Nanobody mutations against aspartate 1-decarboxylase

Target, bacterial aspartate 1-decarboxylase: MQRTLLGGKIHRATVTQADLHYVGSITIDKVLMDAADLVEGEQVQVVDIDNGARLVTYVIEGPAGSGVIGINGAAARLISVGDLVIIMSFRQVEESERASWAPRVAHVNERNELVAIGADPSEPVPGADDQVSSKVLVH

Starting nanobody (numbered sequentially, not by an antibody scheme): QVQLQESGGGLVQAGGSLRLSCVASGRIEDNDVMVWFRQAPGKERKFVAAIWDGKTIYAESVKGRFTISRDNAKNTVHLQMNSLKPEDTAVYYCHSLIESEKNAYWGKGTQVTVSS

A model of the two together, with the target as the first chain:
């Protein structure tokens, strides 16, 4: 038996482009794709934090390190440049592997630069001042 | 809870090399994500390099000069830093997502200083 589980996630990224006239897709900085374990052509769900819009599309590879999050096609009527989004992929996981399955969450700053991989960023991640690993957060 | 400890930092002349190590207190596996970040004084922490499942990614500013690698038998990740420049001066942090723990961890950092 397989379950559909969260695979990759880019949390609270800022939309940098919204182009009505391009074929429906989302363009994502290659660094962020790799950090969240996303591949070109992969189906993702996009949730707009600012207005609640939710859509399904596929990923197009953007230049590495560019910070690009480009909403292409008709979705550009729902999602505006500057909006915060959550980008998620879901994977089919065998029940036998479920207990060891962990999603890969890329956390970014306001310029879409990678700042952490893993736990939800609802709390600040400490710097070198602290012996703290990331902690499990309750939401 | 896994602890990460960086070592290998220090003072080096421009054009020189350093090798950083990050030792995990728990077992690391190929699917665990191991990351290096760095933070210069008064600046935001910046991504340097990551390794998982045999794949590597690098920040553009270090590509071709830095190499990330892992030795799972020793629970260690390395950052080989060559052709060092003064702008590489920073505290370097080890960061990891340990899949079996379902948690991410940070090290305390190691200082790298590159003099001109």
């Amino acid at each position: 038996m397989q379950r559909t589980l969260l695979g990759g996630k880019i949390h609270r990224a800022t939309v940098t482009q919204a182009d009505l006239h391009y074929v429906g897709s989302i363009t994502i900085d290659k660094v962020l794709m790799d950090a969240a374990d996303l591949v070109e052509g992969e189906q993702v769900q996009v949730v707009d934090i600012d207005n609640g819009a939710r859509l399904v599309t596929y990923v197009i590879e953007g230049p590495a390190g560019s910070g690009v999050i480009g909403i292409n096609g008709a979705a550009a009527r729902l999602i505006s440049v500057g909006d915060l989004v959550i980008i998620m992929s879901f994977r089919q996981v065998e029940e036998s592997e479920r207990a060891s399955w962990a999603p890969r969450v890329a956390h970014v700053n306001e310029r879409n630069e990678l700042v952490a991989i893993g736990a939800d960023p609802s709390e600040p991640v400490p710097g070198a001042d602290d012996q703290v690993s990331s902690k499990v957060l309750v939401h | 809870q896994v602890q990460l400890q960086e070592s290998g930092g220090g003072l080096v002349q421009a054009g020189g090399s350093l090798r950083l190590s990050c030792v995990a207190s728990g077992r690391i596996e190929d699917n665990d994500v191991m990351v290096w970040f760095r933070q210069a004084p008064g600046k935001e922490r910046k991504f340097v390099a990551a390794i998982w499942d045999g794949k590597t990614i690098y920040a553009e500013s270090v590509k071709g000069r830095f190499t990330i690698s892992r030795d799972n038998a020793k629970n260690t990740v390395h950052l080989q830093m060559n052709s060092l420049k003064p702008e590489d001066t920073a505290v370097y942090y080890c960061h990891s997502l340990i899949e079996s723990e379902k948690n991410a961890y940070w090290g305390k950092g190691t200082q790298v200083t590159v003099s001109s």

All structures and binding effects described here were computed, and none was measured.

1. The predicted effect of A104Y on target engagement was about neutral. In the binder's CDR3, A104 had only grazed target I117 and G118, whereas tyrosine rested against target G118 and E123. Elsewhere, gains such as binder V33 meeting target I117 may have been offset by losses, including binder L97 leaving target R104 and I117. The starting design remained the baseline.

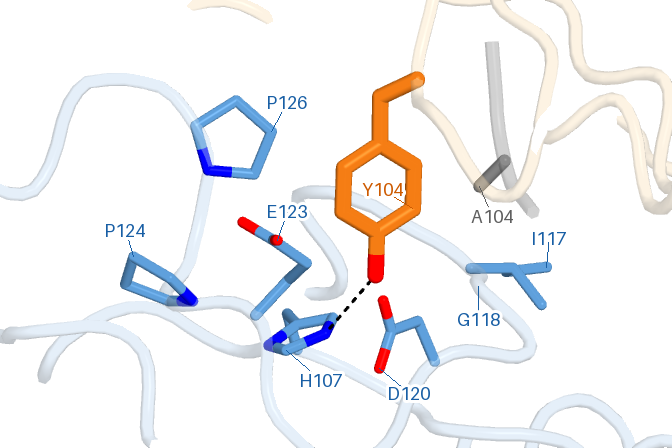
A104Y near target I117, G118 and E123, with the old side chain gray, the new one orange and target residues blue. These views use one predicted model apiece and draw its polar contacts as dashes; the description keeps to bonds found in a majority of the models.

2. The Y105D variant was compared with the baseline, and its predicted binding was judged far worse. Y105 in CDR3 had made no consistent contact with the target, and the variant could not be placed reliably, so contacts did not explain the drop. The tyrosine may have supported the loop's shape, and it was retained.

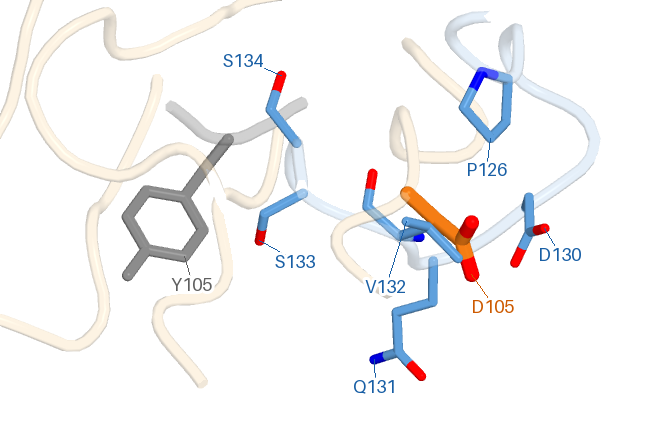
Y105D laid onto the earlier design's pose, near target P126, D130 and Q131.

3. By the model's reckoning, D53E/A104I was a weaker binder than the baseline. D53 in CDR2 had lain at the fringe of target R104, and binder A104 at the fringe of target I117 and G118. The variant's binding position was uncertain, and neither the longer acid nor the bulkier hydrophobic group could be blamed alone. Both were dropped.

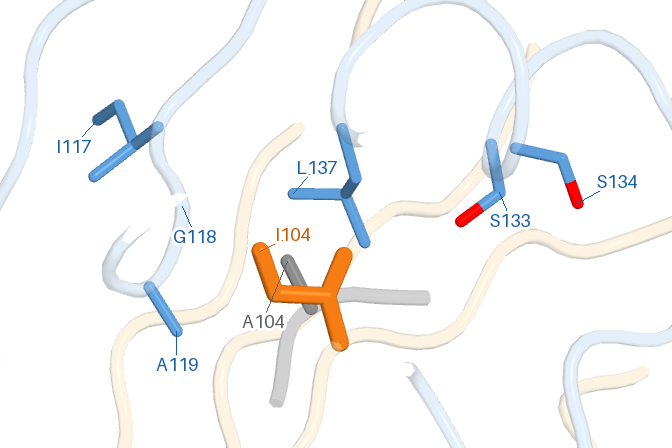
A104I with target I117, G118 and A119.

4. Against this target, L97W was predicted to bind better than the baseline. The CDR3 leucine had lain against target R104, I117 and G118; in a shifted pose, tryptophan met R104, I117 and A119. Its broad ring plausibly covered the arginine and isoleucine, both strand residues, more fully. Binder K102 also reached target W101, binder K55 approached the similarly charged target K30, and binder V33 drew away from target R104. L97W was carried forward.

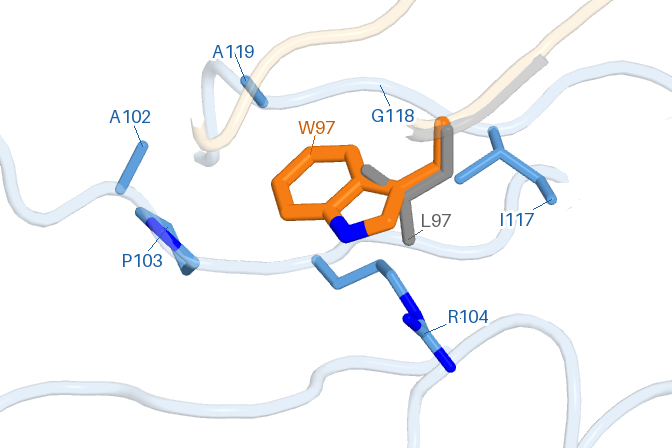
L97W among target R104, I117 and A119, with the old binder laid onto the new pose.

5. The computed effect of I57L/W97Y on target engagement was a large reduction from the baseline. The pose shifted, with CDR2 residue 57 moving from target V31 to A35, and binder Y97 lying on target G118, A119 and D120, away from R104 and I117. The salt bridge from binder E99 to target R104 also disappeared. Leaving those strand residues probably mattered, although the two mutations' effects could not be separated. Neither was kept.

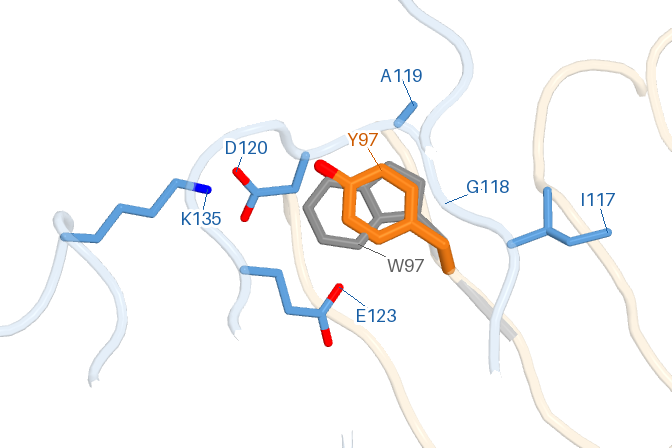
W97Y beside target G118, A119 and D120, with the old binder superimposed on the new pose.

6. A104I was assessed alone against the baseline, and its modelled binding was judged much worse. Like alanine, isoleucine only skimmed target I117 and G118. Some contacts formed elsewhere, but binder H95 lost its packing against target I117, as did binder I57 against target V31. The branched side chain may have disturbed the seating of CDR3. Alanine stayed.

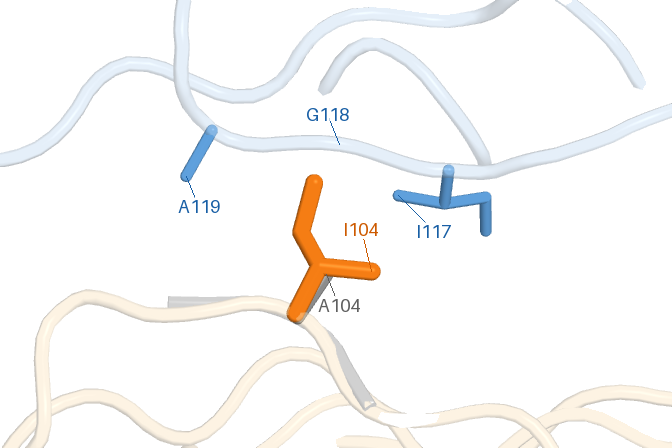
A104I near target I117, G118 and A119, with the old binder overlaid on the new pose.

7. The model rated H95I/K102Y a far weaker binder than the baseline. In CDR3, H95 had nestled against target I117 and hydrogen-bonded to its backbone, while K102 had leaned on target W101. No dependable pose emerged for the variant. An isoleucine side chain cannot form that hydrogen bond, which offered one possible cause, but the tyrosine could also have contributed. Both were discarded.

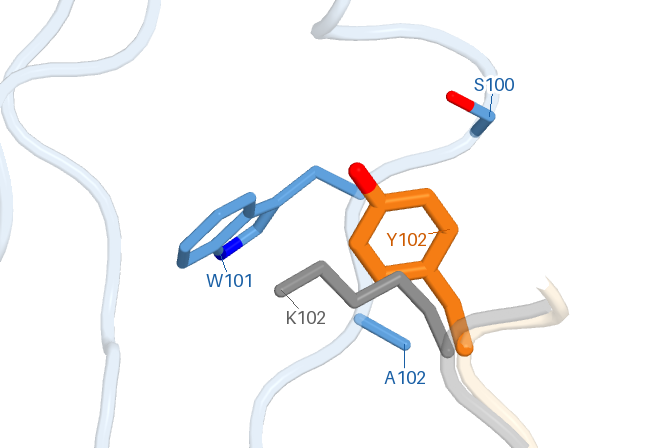
K102Y laid onto the earlier design's pose, beside target S100, W101 and A102.

8. K55R was expected to bind the target about as well as the baseline. The CDR2 lysine had sat near the positive charge of target K30, whereas arginine found no steady partner. Relieving that apparent repulsion brought no clear benefit, suggesting that it had cost little. The baseline was unchanged.

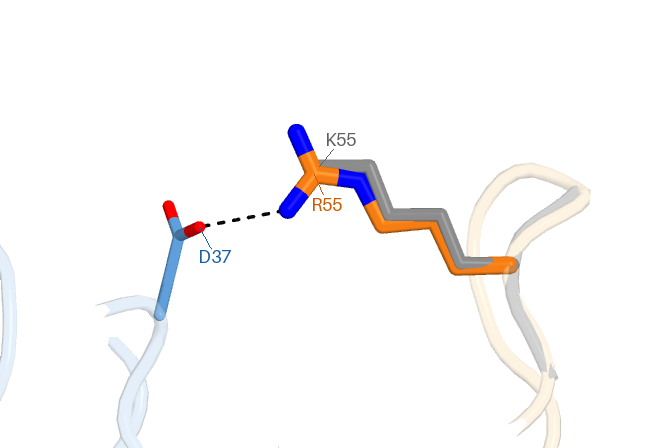
K55R and target D37, with the old binder laid onto the new pose.

9. W52I improved predicted target engagement relative to the baseline. At this CDR2 position, tryptophan and isoleucine both rested against D34 on a target helix, so the contacts alone did not account for the gain. A compact aliphatic group may have fitted beside the helix more easily than a large ring. W52I joined L97W in the baseline.

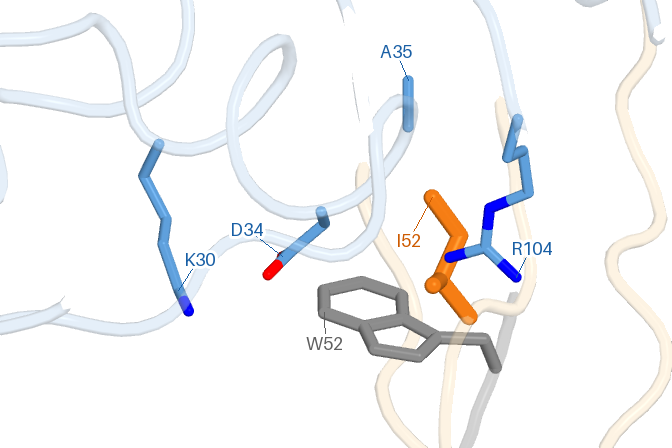
W52I with target K30, D34, A35 and R104.

10. K55R was evaluated against the updated baseline, and its computed binding was judged roughly equivalent. This time arginine formed a salt bridge with target D34 while remaining near target K30, as lysine had been. Attraction and repulsion may have balanced, or the ion pair may have been worth little in competition with water. Lysine was retained.

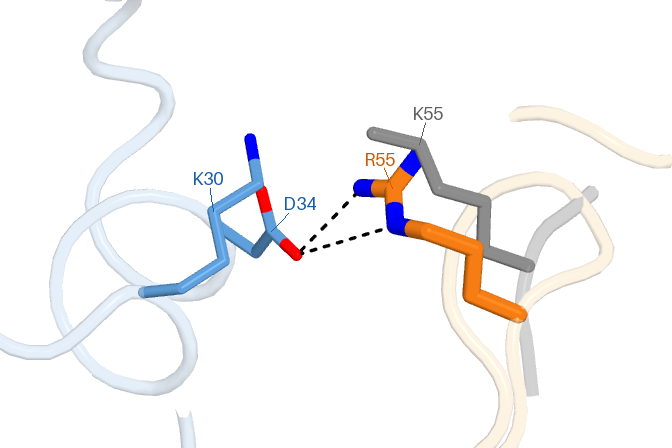
K55R with target K30 and D34.

11. According to the model, A104V was a much weaker binder than the baseline. Valine pressed against target G118 and A119, where alanine had only brushed I117 and G118. However, binder W97 lost target I117, and binder E99 lost its salt bridge to target R104. Valine and isoleucine both branch next to the backbone, which might explain why they fared poorly while tyrosine was tolerated, although tyrosine had been tested before W97 was present. Alanine was kept.

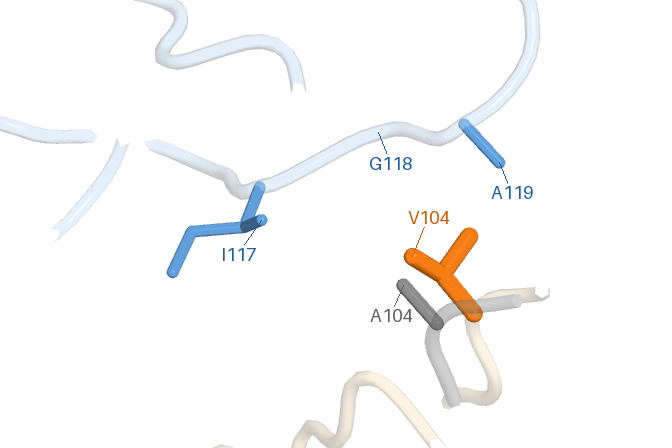
A104V beside target I117, G118 and A119.

12. For this target, H95F was a far worse predicted binder than the baseline. Phenylalanine still touched target I117 but gave up histidine's hydrogen bond to that backbone and its contact with target A116. Other losses included the hydrogen bond from binder R45 to the backbone of target V115. The site appeared to need a polar ring, a reading consistent with trial 7. Histidine stayed.

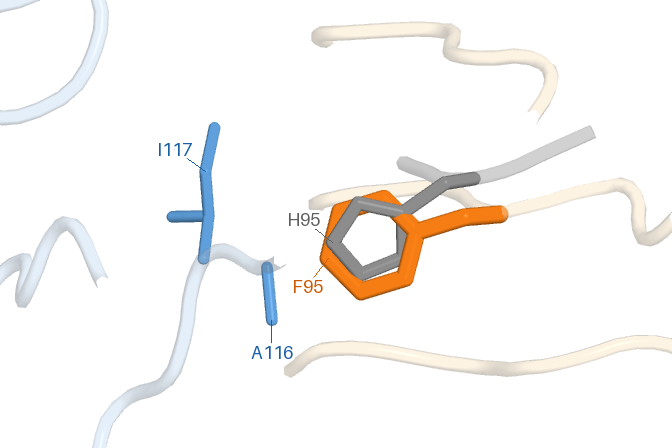
H95F with target A116 and I117.

13. The modelled effect of E99L/N103Y, both in CDR3, was reduced target engagement relative to the baseline. Binder residue 99 exchanged its salt bridge with target R104 for glancing contact with target S100 and A102. Binder N103 had scarcely reached target A119, and tyrosine made no lasting contact. Binder D53 took over the pairing with target R104, apparently without compensating, as binder W97 and K102 lost target I117 and W101, respectively. Neither mutation was tested alone or carried forward.

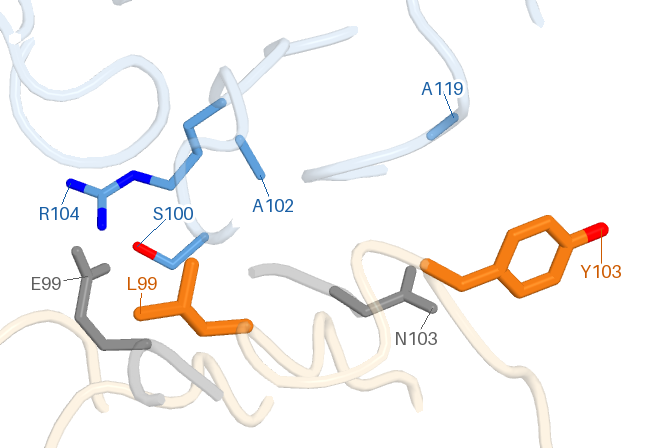
E99L/N103Y with target S100, A102, R104 and A119.

14. V35W was set against the baseline, and its predicted binding was judged far worse. The CDR1 valine had made only marginal contact with target I117, and the variant yielded no trustworthy pose to interpret. Tryptophan may have been too large for the site, crowding neighbouring binder residues. Valine was retained.

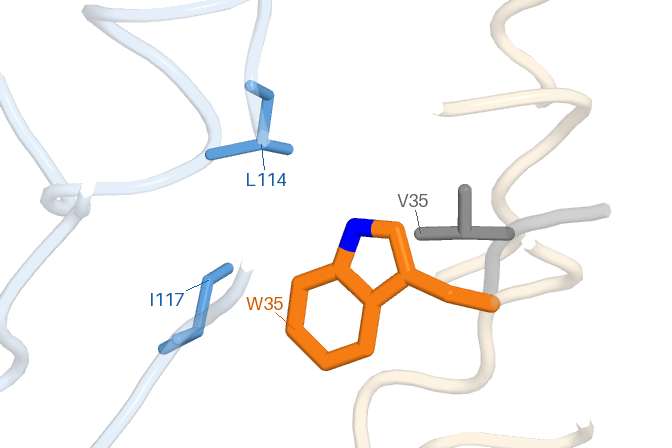
V35W near target L114 and I117.

15. By the model's estimate, I52F was a weaker binder than the baseline. Phenylalanine lay against target D34 just as isoleucine had, leaving no change of partner to explain the result. With both tryptophan and phenylalanine ranking below isoleucine, this spot on the helix seemed to prefer a smaller, non-aromatic neighbour. Isoleucine stayed.

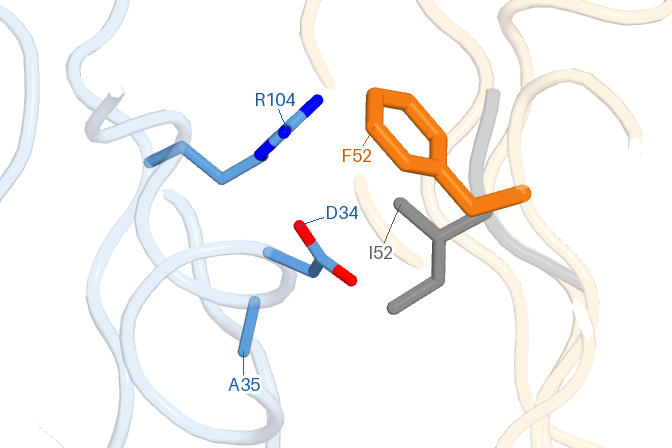
I52F with target D34, A35 and R104.

16. V33M/K102R was predicted to bind the target better than the baseline. In CDR1, V33 had hardly reached target R104 and I117, whereas the longer, flexible methionine spanned target D34, A35 and I117, linking helix and strand. Binder R102 kept lysine's contact with target W101 and hydrogen-bonded to the backbone of target A102, despite lying near the positive target R91. Binder F47 gained target V31, while binder E44 lost its packing against target N109. Either mutation, or both, could have produced the gain, and both were kept.

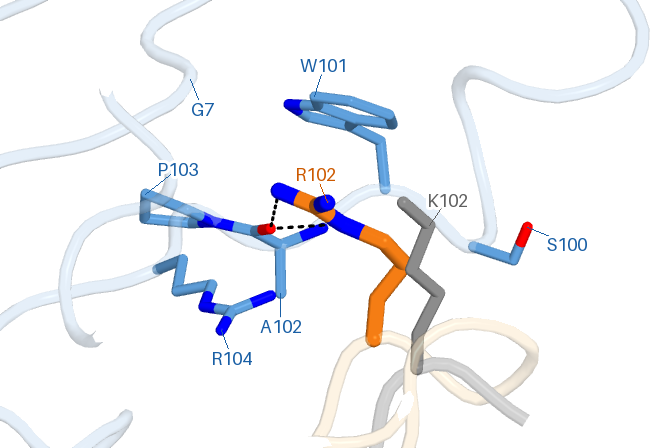
K102R with target W101, A102, P103 and R104.

The best design was V33M/W52I/L97W/K102R, predicted to bind far better than the start, with a confidently modelled interface.

Final sequence: QVQLQESGGGLVQAGGSLRLSCVASGRIEDNDMMVWFRQAPGKERKFVAAIIDGKTIYAESVKGRFTISRDNAKNTVHLQMNSLKPEDTAVYYCHSWIESERNAYWGKGTQVTVSS

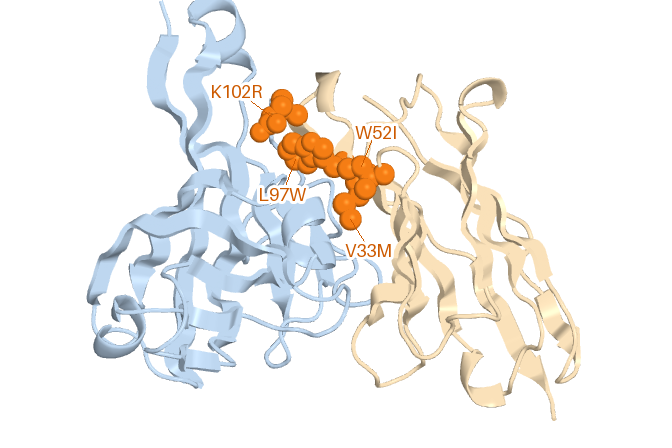
The whole final complex, with the target pale blue, the binder pale orange and the side chains that differ from the start as orange spheres.

Overall, the predictions favored a binder centred on target I117 and R104. That meant a broad aromatic ring at binder position 97 covering both, a histidine at 95 hydrogen-bonding to the I117 backbone, and an acid at 99 pairing with R104. Along the target helix bearing V31, D34 and A35, they favored a compact aliphatic group at binder position 52. Methionine at 33 and arginine at 102 were favored as a pair, the first reaching that helix and the second the target loop at W101 and A102. The unvaried framework supplied further contacts, through aromatic F37, F47 and W106, backbone hydrogen bonds from R45, and salt bridges from E44 and K46 to target R111 and E113.

The predictions disfavored valine or isoleucine at binder position 104, tryptophan at 35, aromatic rings at 52, phenylalanine at 95 and aspartate at 105, while lysine and arginine served about equally at 55. New contacts brought no predicted benefit in variants that also loosened the hold of binder residue 97 on target I117.